# Sequence changes in a nanobody designed against a sensor histidine kinase

The target is a two-component sensor histidine kinase from Pseudonocardiaceae, possibly a single domain of it.

Target sequence: MRRNKTVSAVTGDAGPDGARLLRELHDAIGPALTGMAFGLRAARNLVGRDAESAARLLAQLEDELHGAICDLRRLTDGGTPNVLDQVGLVEAIRRHALALSGHVSGSGTPLSIDVQARGNMTVLTLPVQVATYRVVCEALSNMARHSRARTCVVLIRTDDERDGELNVEVVDDGIGVPWRDADPWCGVGLRSMRTRVTELGGQWSIEPGVPVGTRVLATFPLGTG

Starting nanobody, numbered sequentially along the chain: EVQLVESGGGVVQPGGSLRLSCAASGFTVNDYAMYWYRQAAGIERELIASILTGGDIKYVDSVKGRFTISRDNSENTMYLQMNSLRAEDTGLYYCTAAVYRPDSSGRDRLTYYWGQGTLVTVSS

Computed backbone of the complex, before any changes:
């Protein structure tokens, strides 16, 4: 039902909306990638002359790249991630987790992320799959940047019993993420996660992990016949 | 009830070997990722080895080639074979898993469970 409103009129078909999305991506991300390419060249030129400055510049470029990746994810908000269409929800999350853990572990600090799925994933509607993917990926990014976690477990479970719910948990062994309103980590990423879940009738929370760490919990109702 | 019980720690000379065991009850070891951590005096607990649900194994650089993690579903036990032990390997070794079980309110939750630890002392 909904849709109402103006949303359906704005979100045209793949042709015009696809072209507009590509222009927005080009305009928002293109200059950042170009700047990173120049920065990488500068860092390469420093390696033989000043390795410490090269390392500092590379660290700055990593931060800029993470920011560009976050911007890309925000610009594709509302669309279906390409990898989700290609390999499905669970494998898309596993690929993201593997890439993130490899990147963090390569910086000298080990990070291990396990992804578990239980129950029938074919019952999930596409909007629920997209929301789950984005919530998990954002939770993992926040964990990697802020929690000092060394292990993290993602559970995606459908309950085929009475409630008909999807339960999504992301639990880590880190120092915890303060989830108070004044926490700078409650920026756009956390608001985005809450919005994605509540727009689909779900519930979202961040809780302290037991005995340590953080639990991100999202539940989505599945079908109400 | 979920429990993890470590054993196999002890005193060993540098270059020696020990095999640690983590006996699990309340869940099946192959169904969950499991981890070994160690804690030396005055240092934060550090991950040293993991074995994921799909069987993927990771080690920290300081133990690669010397330690081997494995698990045996028939004994419901995870192992850590430690070879070529060094003084810096001294510490309290813990196993852990994040297991999906009912919490105190009756709702199923993913919770980290820890063993009590087993002490490994490498001394000349």

All structures and binding effects are computed estimates that experiments would still have to confirm.

(1) Computationally, the binder carrying A33P binds more favorably than the starting design. In CDR1, alanine rests against target D114, and proline keeps that contact while also reaching target V153. The ring plausibly adds nonpolar contact and stiffens the loop, although binder Y37 and L110 lose some packing. This variant becomes the template, the design on which further changes are made.

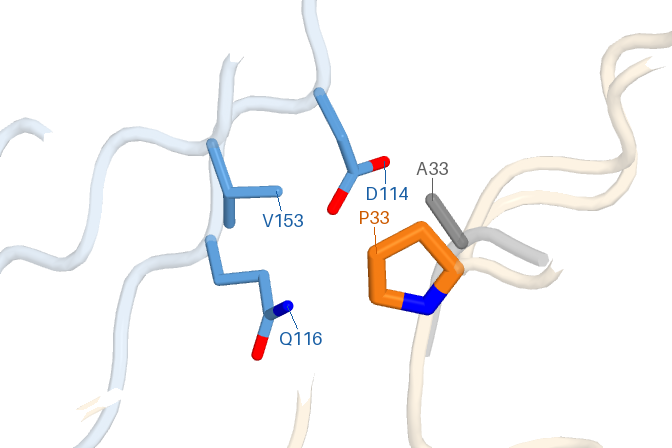
A33P, with the old side chain in gray, the new one in orange, and target D114, Q116 and V153 in blue. Only one of the repeated predictions is pictured each time, with dashes for its possible hydrogen bonds; the text goes by what most predictions agree on, which may be fewer bonds.

(2) If P33A+T53V+Y100L is engineered into the template, the target is predicted to find it an essentially unchanged partner. Alanine gives up the contact with target V153. In CDR2, V53 stays against target Q116 but loses threonine's hydrogen bonds to D114. In CDR3, L100 keeps target L155 but loses R157. Added packing by binder Y37 and L110 may offset these losses. The template stays as it is.

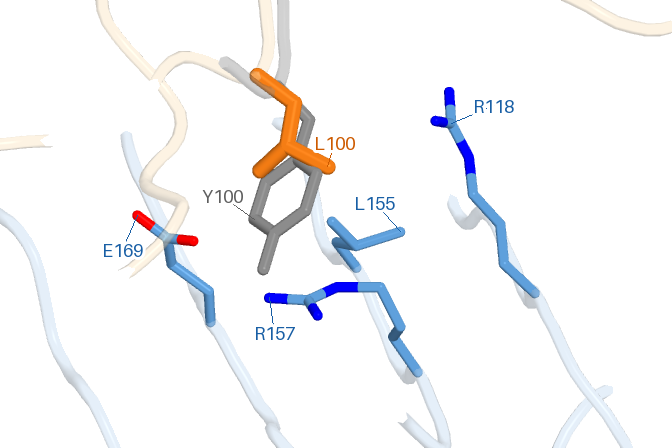
Y100L with target R118, L155, R157 and E169.

(3) The Y112I variant's predicted affinity decreases sharply. This CDR3 tyrosine hydrogen-bonds to the side chain and backbone of target T151 and lies against V171, D172 and D173. With isoleucine, the binder cannot be placed reliably, suggesting that a shorter, purely nonpolar side chain cannot replace the ring and hydroxyl. The change is dropped.

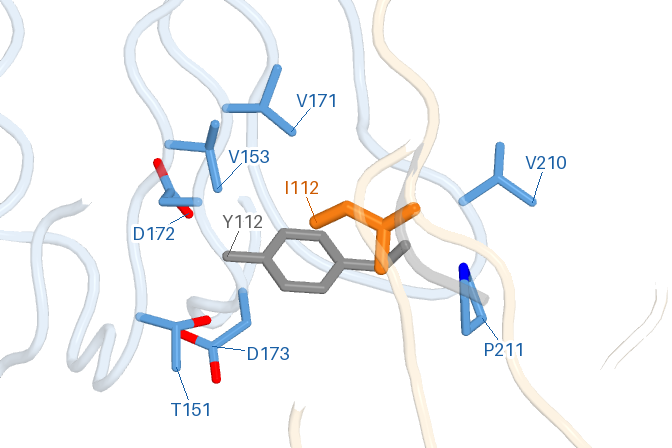
Y112I with target residues including T151, V171, D172 and D173.

(4) The Y100D variant is predicted to bind about as well as the template. Tyrosine contacts target L155 and hydrogen-bonds to R157, whereas aspartate keeps L155 and forms salt bridges with target R118 and R157. Charge pairing appears to compensate for the lost ring without adding anything more. The template retains Y100.

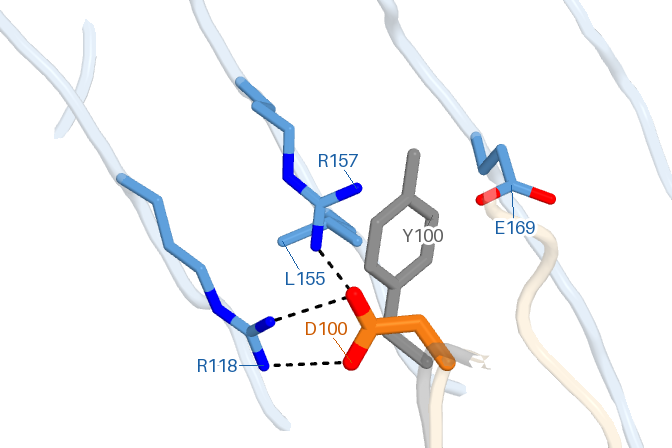
Y100D with target R118, L155, R157 and E169.

(5) The binder with R101G is a stronger predicted hit than the template. Neither residue at this CDR3 position touches the target consistently, and a salt bridge from binder E44 to target R148 disappears, so the contacts do not explain the gain. Glycine might allow a more comfortable loop conformation. The change is carried forward.

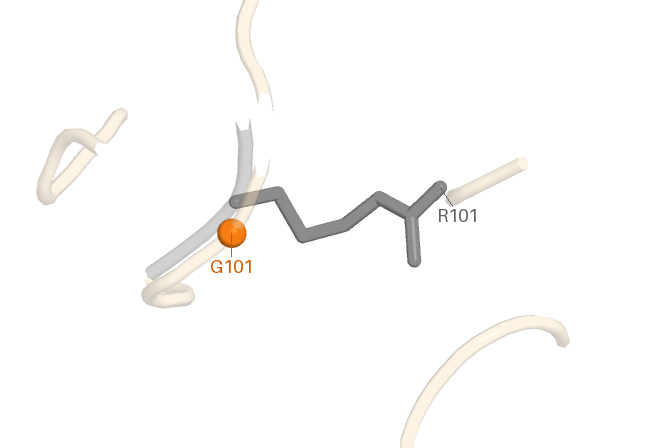
R101G, with no target residue near enough to be drawn.

(6) For the T111N variant, modelled binding is stronger than that of the template. In CDR3, threonine only grazes target V210 and R215, while asparagine hydrogen-bonds to R215. Its amide reaches farther than threonine's hydroxyl and can accept a bond from arginine, which probably accounts for the gain. N111 joins the template.

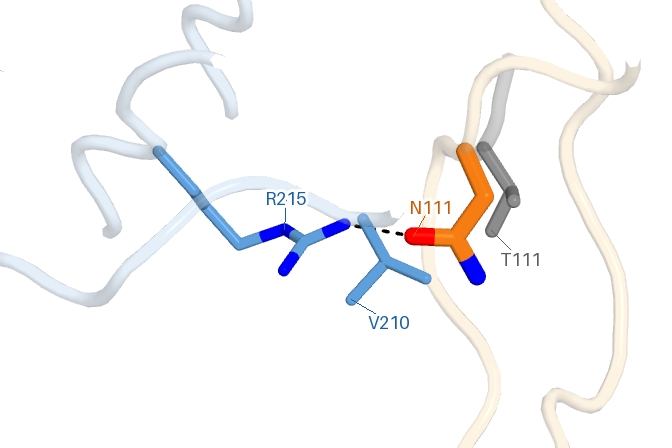
T111N with target V210 and R215.

(7) Computationally, the binder carrying K58Y+A98L+Y100D binds far less favorably than the template. In CDR2, Y58 exchanges lysine's hydrogen bond to the backbone of target L111 for packing against S112. In CDR3, L98 contacts target V171 instead of V153, and D100 again pairs with target R118 and R157. Binder D31 and Y32 lose contacts with target R118, and framework Y37 loses its hydrogen bond to target T151. Since Y100D alone is neutral on an earlier template, added bulk at 58 or 98 is a plausible cause, but neither is isolated. The variant is set aside.

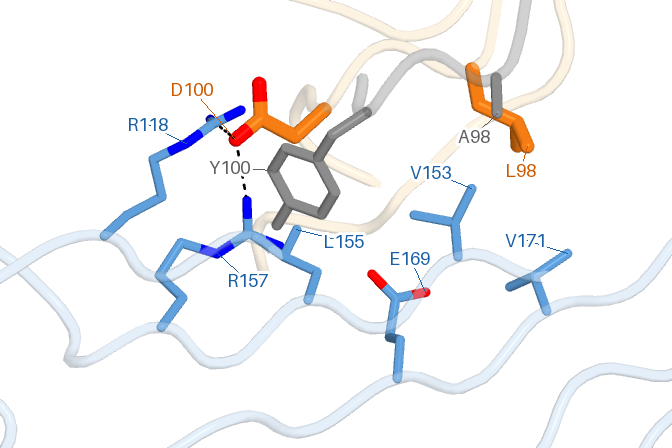
Y100D and A98L with target residues including R118, V153, R157 and V171.

(8) If D31E+K58N+Y112R is introduced, the target is expected to find the binder a looser partner. In CDR1, E31 preserves the backbone hydrogen bond to target R118, while N58 loses the bond to target L111. R112 still hydrogen-bonds to target T151, but lacks tyrosine's packing, its bond to the T151 backbone, and the main-chain bond to target V210 present in this template. Binder N111 also loses its bond to target R215. None of these changes is kept.

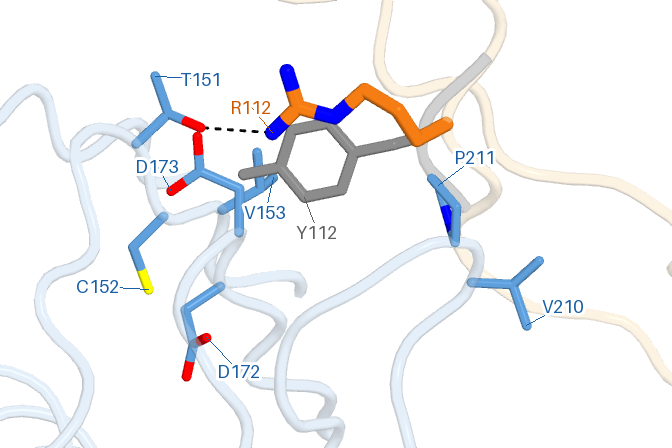
Y112R with target residues including T151, D172, D173 and V210.

(9) The Y112K variant's computed affinity decreases. Lysine forms a salt bridge with target D173 but gives up tyrosine's hydrogen bonds and packing. Binder Y37 and K58 also lose hydrogen bonds, and A98 loses contact with target V153. A complementary charge seems a poor substitute for the ring's fit, and the template keeps Y112.

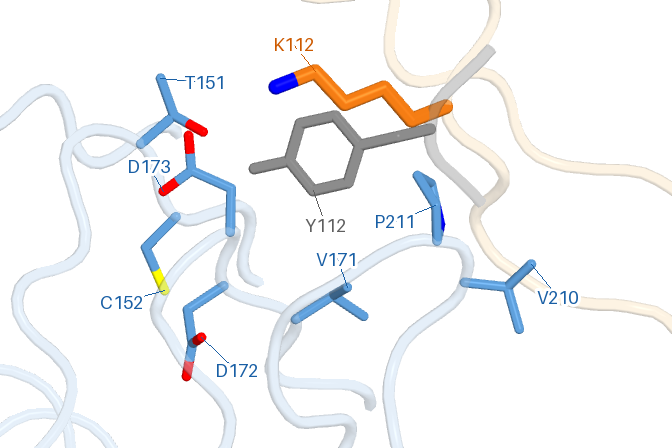
Y112K with target residues including T151, V171, D172 and D173.

(10) The D56R variant is expected to bind about as well as the template. This CDR2 aspartate has no consistent target contact, and arginine merely brushes target L98, while binder T53 gains contact with target Q116. The position is probably too peripheral for charge reversal to matter. The change is not adopted.

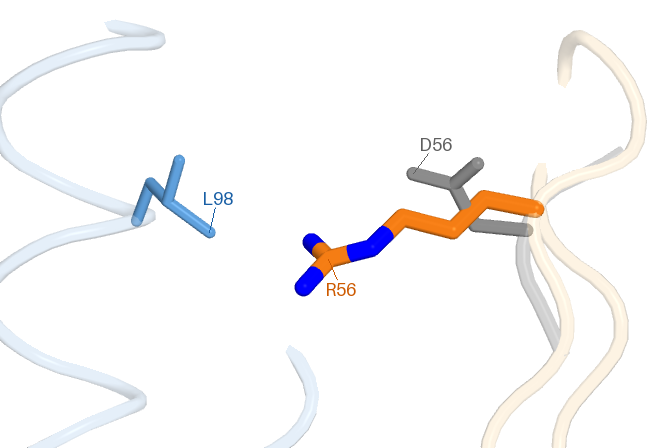
D56R with target L98.

(11) The binder with L110E is a much weaker predicted hit than the template. This CDR3 leucine sits against target V153 and V171, and its backbone hydrogen-bonds to target E169 and R215. Glutamate yields no reliable binding arrangement, probably because it would bury a charge against the valines and close to the like-charged E169. The template retains L110.

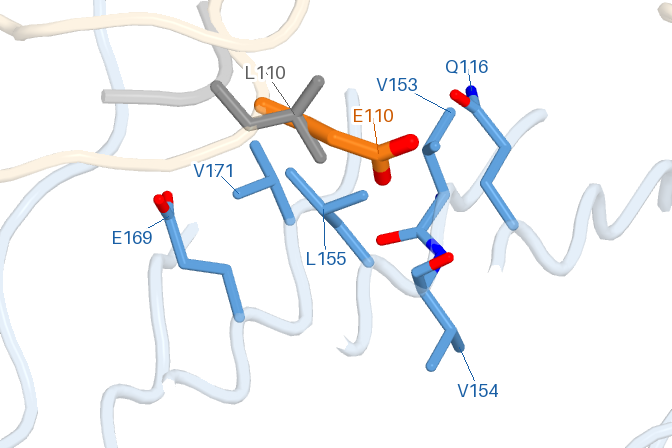
L110E, superimposed on the template's pose, with target residues including V153, L155, E169 and V171.

(12) For Y112R alone, modelled binding is weaker than that of the template. Of tyrosine's contacts, arginine again retains only hydrogen bonding to target T151. Binder Y37 and N111 lose hydrogen bonds and A98 loses packing, although L110 gains contact with target L155. This change could therefore account for the decline in variant 8, and it is dropped.

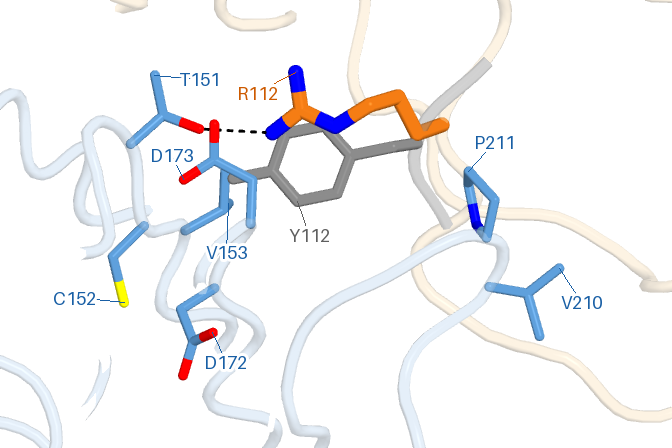
Y112R with target residues including T151, V153, D173 and P211.

(13) Computationally, the binder carrying K58N binds comparably to the template. Lysine's hydrogen bond to the backbone of target L111 gives way to a marginal contact with S112. That bond appears dispensable, which further implicates Y112R in variant 8. The template is unchanged.

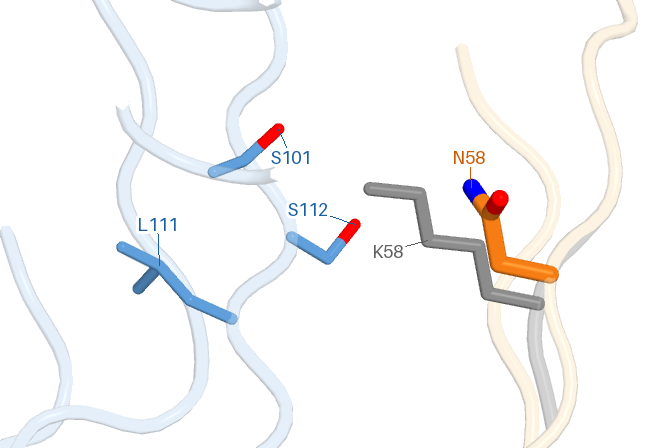
K58N with target S101, L111 and S112.

(14) If D31Y+R109M+Y112W is introduced, the target is predicted to find the binder a far looser partner. Y31 loses the backbone hydrogen bond to target R118. In CDR3, M109 stays against target R215 while removing a close approach of like charges. W112 lies against target T151, V153 and V171 but makes none of tyrosine's hydrogen bonds. Their loss is a plausible cause, given the other results at 112, though the changes are not tested separately. The variant is set aside.

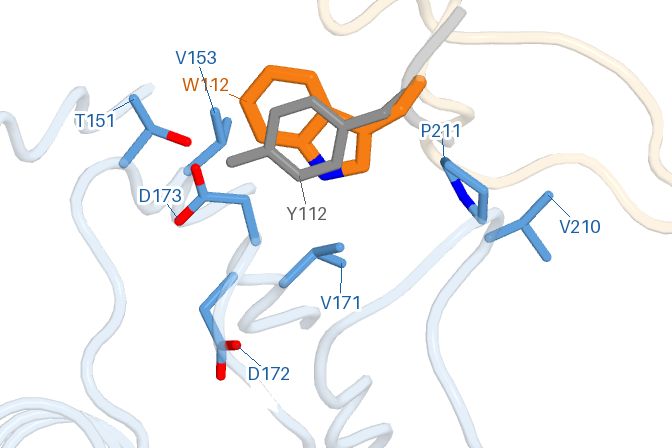
Y112W with target residues including T151, V153, V171 and D173.

(15) The Y32N+G54D+A98V variant's predicted affinity increases. In CDR1, N32 gives up tyrosine's contacts with target R118. In CDR2, D54 only skims target D114, as glycine does, and in CDR3, V98 keeps alanine's contact with target V153. Binder R109 and L110 gain packing against target E169 and L155, respectively, and Y112 gains a hydrogen bond to the backbone of target D173. Binder D31 and K58 lose hydrogen bonds, and P33 no longer reaches target V153. Closer seating of CDR3 may outweigh these losses, but no single change can be credited. All three are kept.

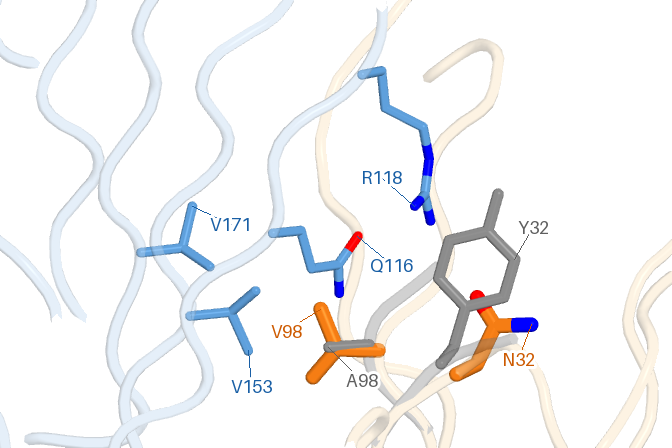
A98V and Y32N with target Q116, R118, V153 and V171.

Variant 15 is the best design overall. It carries Y32N+A33P+G54D+A98V+R101G+T111N and is predicted to bind far better than the starting nanobody, with a confidently modelled interface.

Final sequence: EVQLVESGGGVVQPGGSLRLSCAASGFTVNDNPMYWYRQAAGIERELIASILTDGDIKYVDSVKGRFTISRDNSENTMYLQMNSLRAEDTGLYYCTAVVYGPDSSGRDRLNYYWGQGTLVTVSS

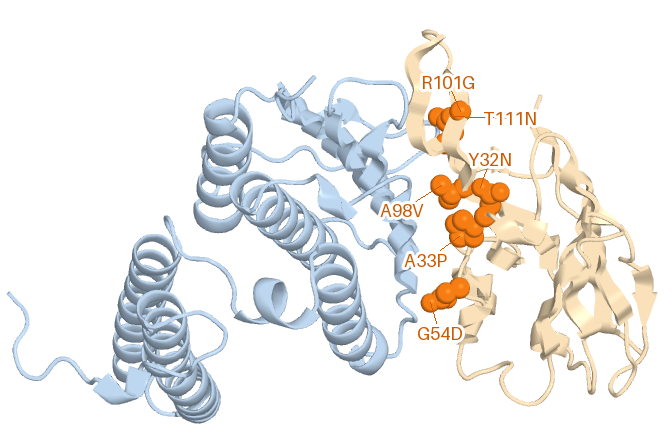
The final complex, with the target in pale blue, the binder in pale orange and the side chains that differ from the start as orange spheres.

The predictions favor a binder that covers the target's strands with CDR3, anchored by Y112 and L110. Position 112 calls for tyrosine, which combines hydrogen bonding at target T151 with packing along V171 to D173. Position 110 suits a nonpolar side chain such as leucine, facing target V153, L155 and V171. Proline at 33, glycine at 101 and asparagine at 111 each help, although the N111 hydrogen bond is not among the final contacts. Small nonpolar residues, alanine or valine, fit position 98. Around this core, binder Y35, Y37 and L47 meet target T151, and binder S50, L52 and T53 engage target S112 or D114.

Binder positions 56, 58 and 100 are more tolerant, accepting arginine, asparagine and aspartate, respectively, without predicted benefit. The predictions argue against glutamate at 110 and against replacing Y112, even with a residue that gains a salt bridge. Tyrosine at 58 and leucine at 98 also warrant caution, although the evidence comes only from a combined variant.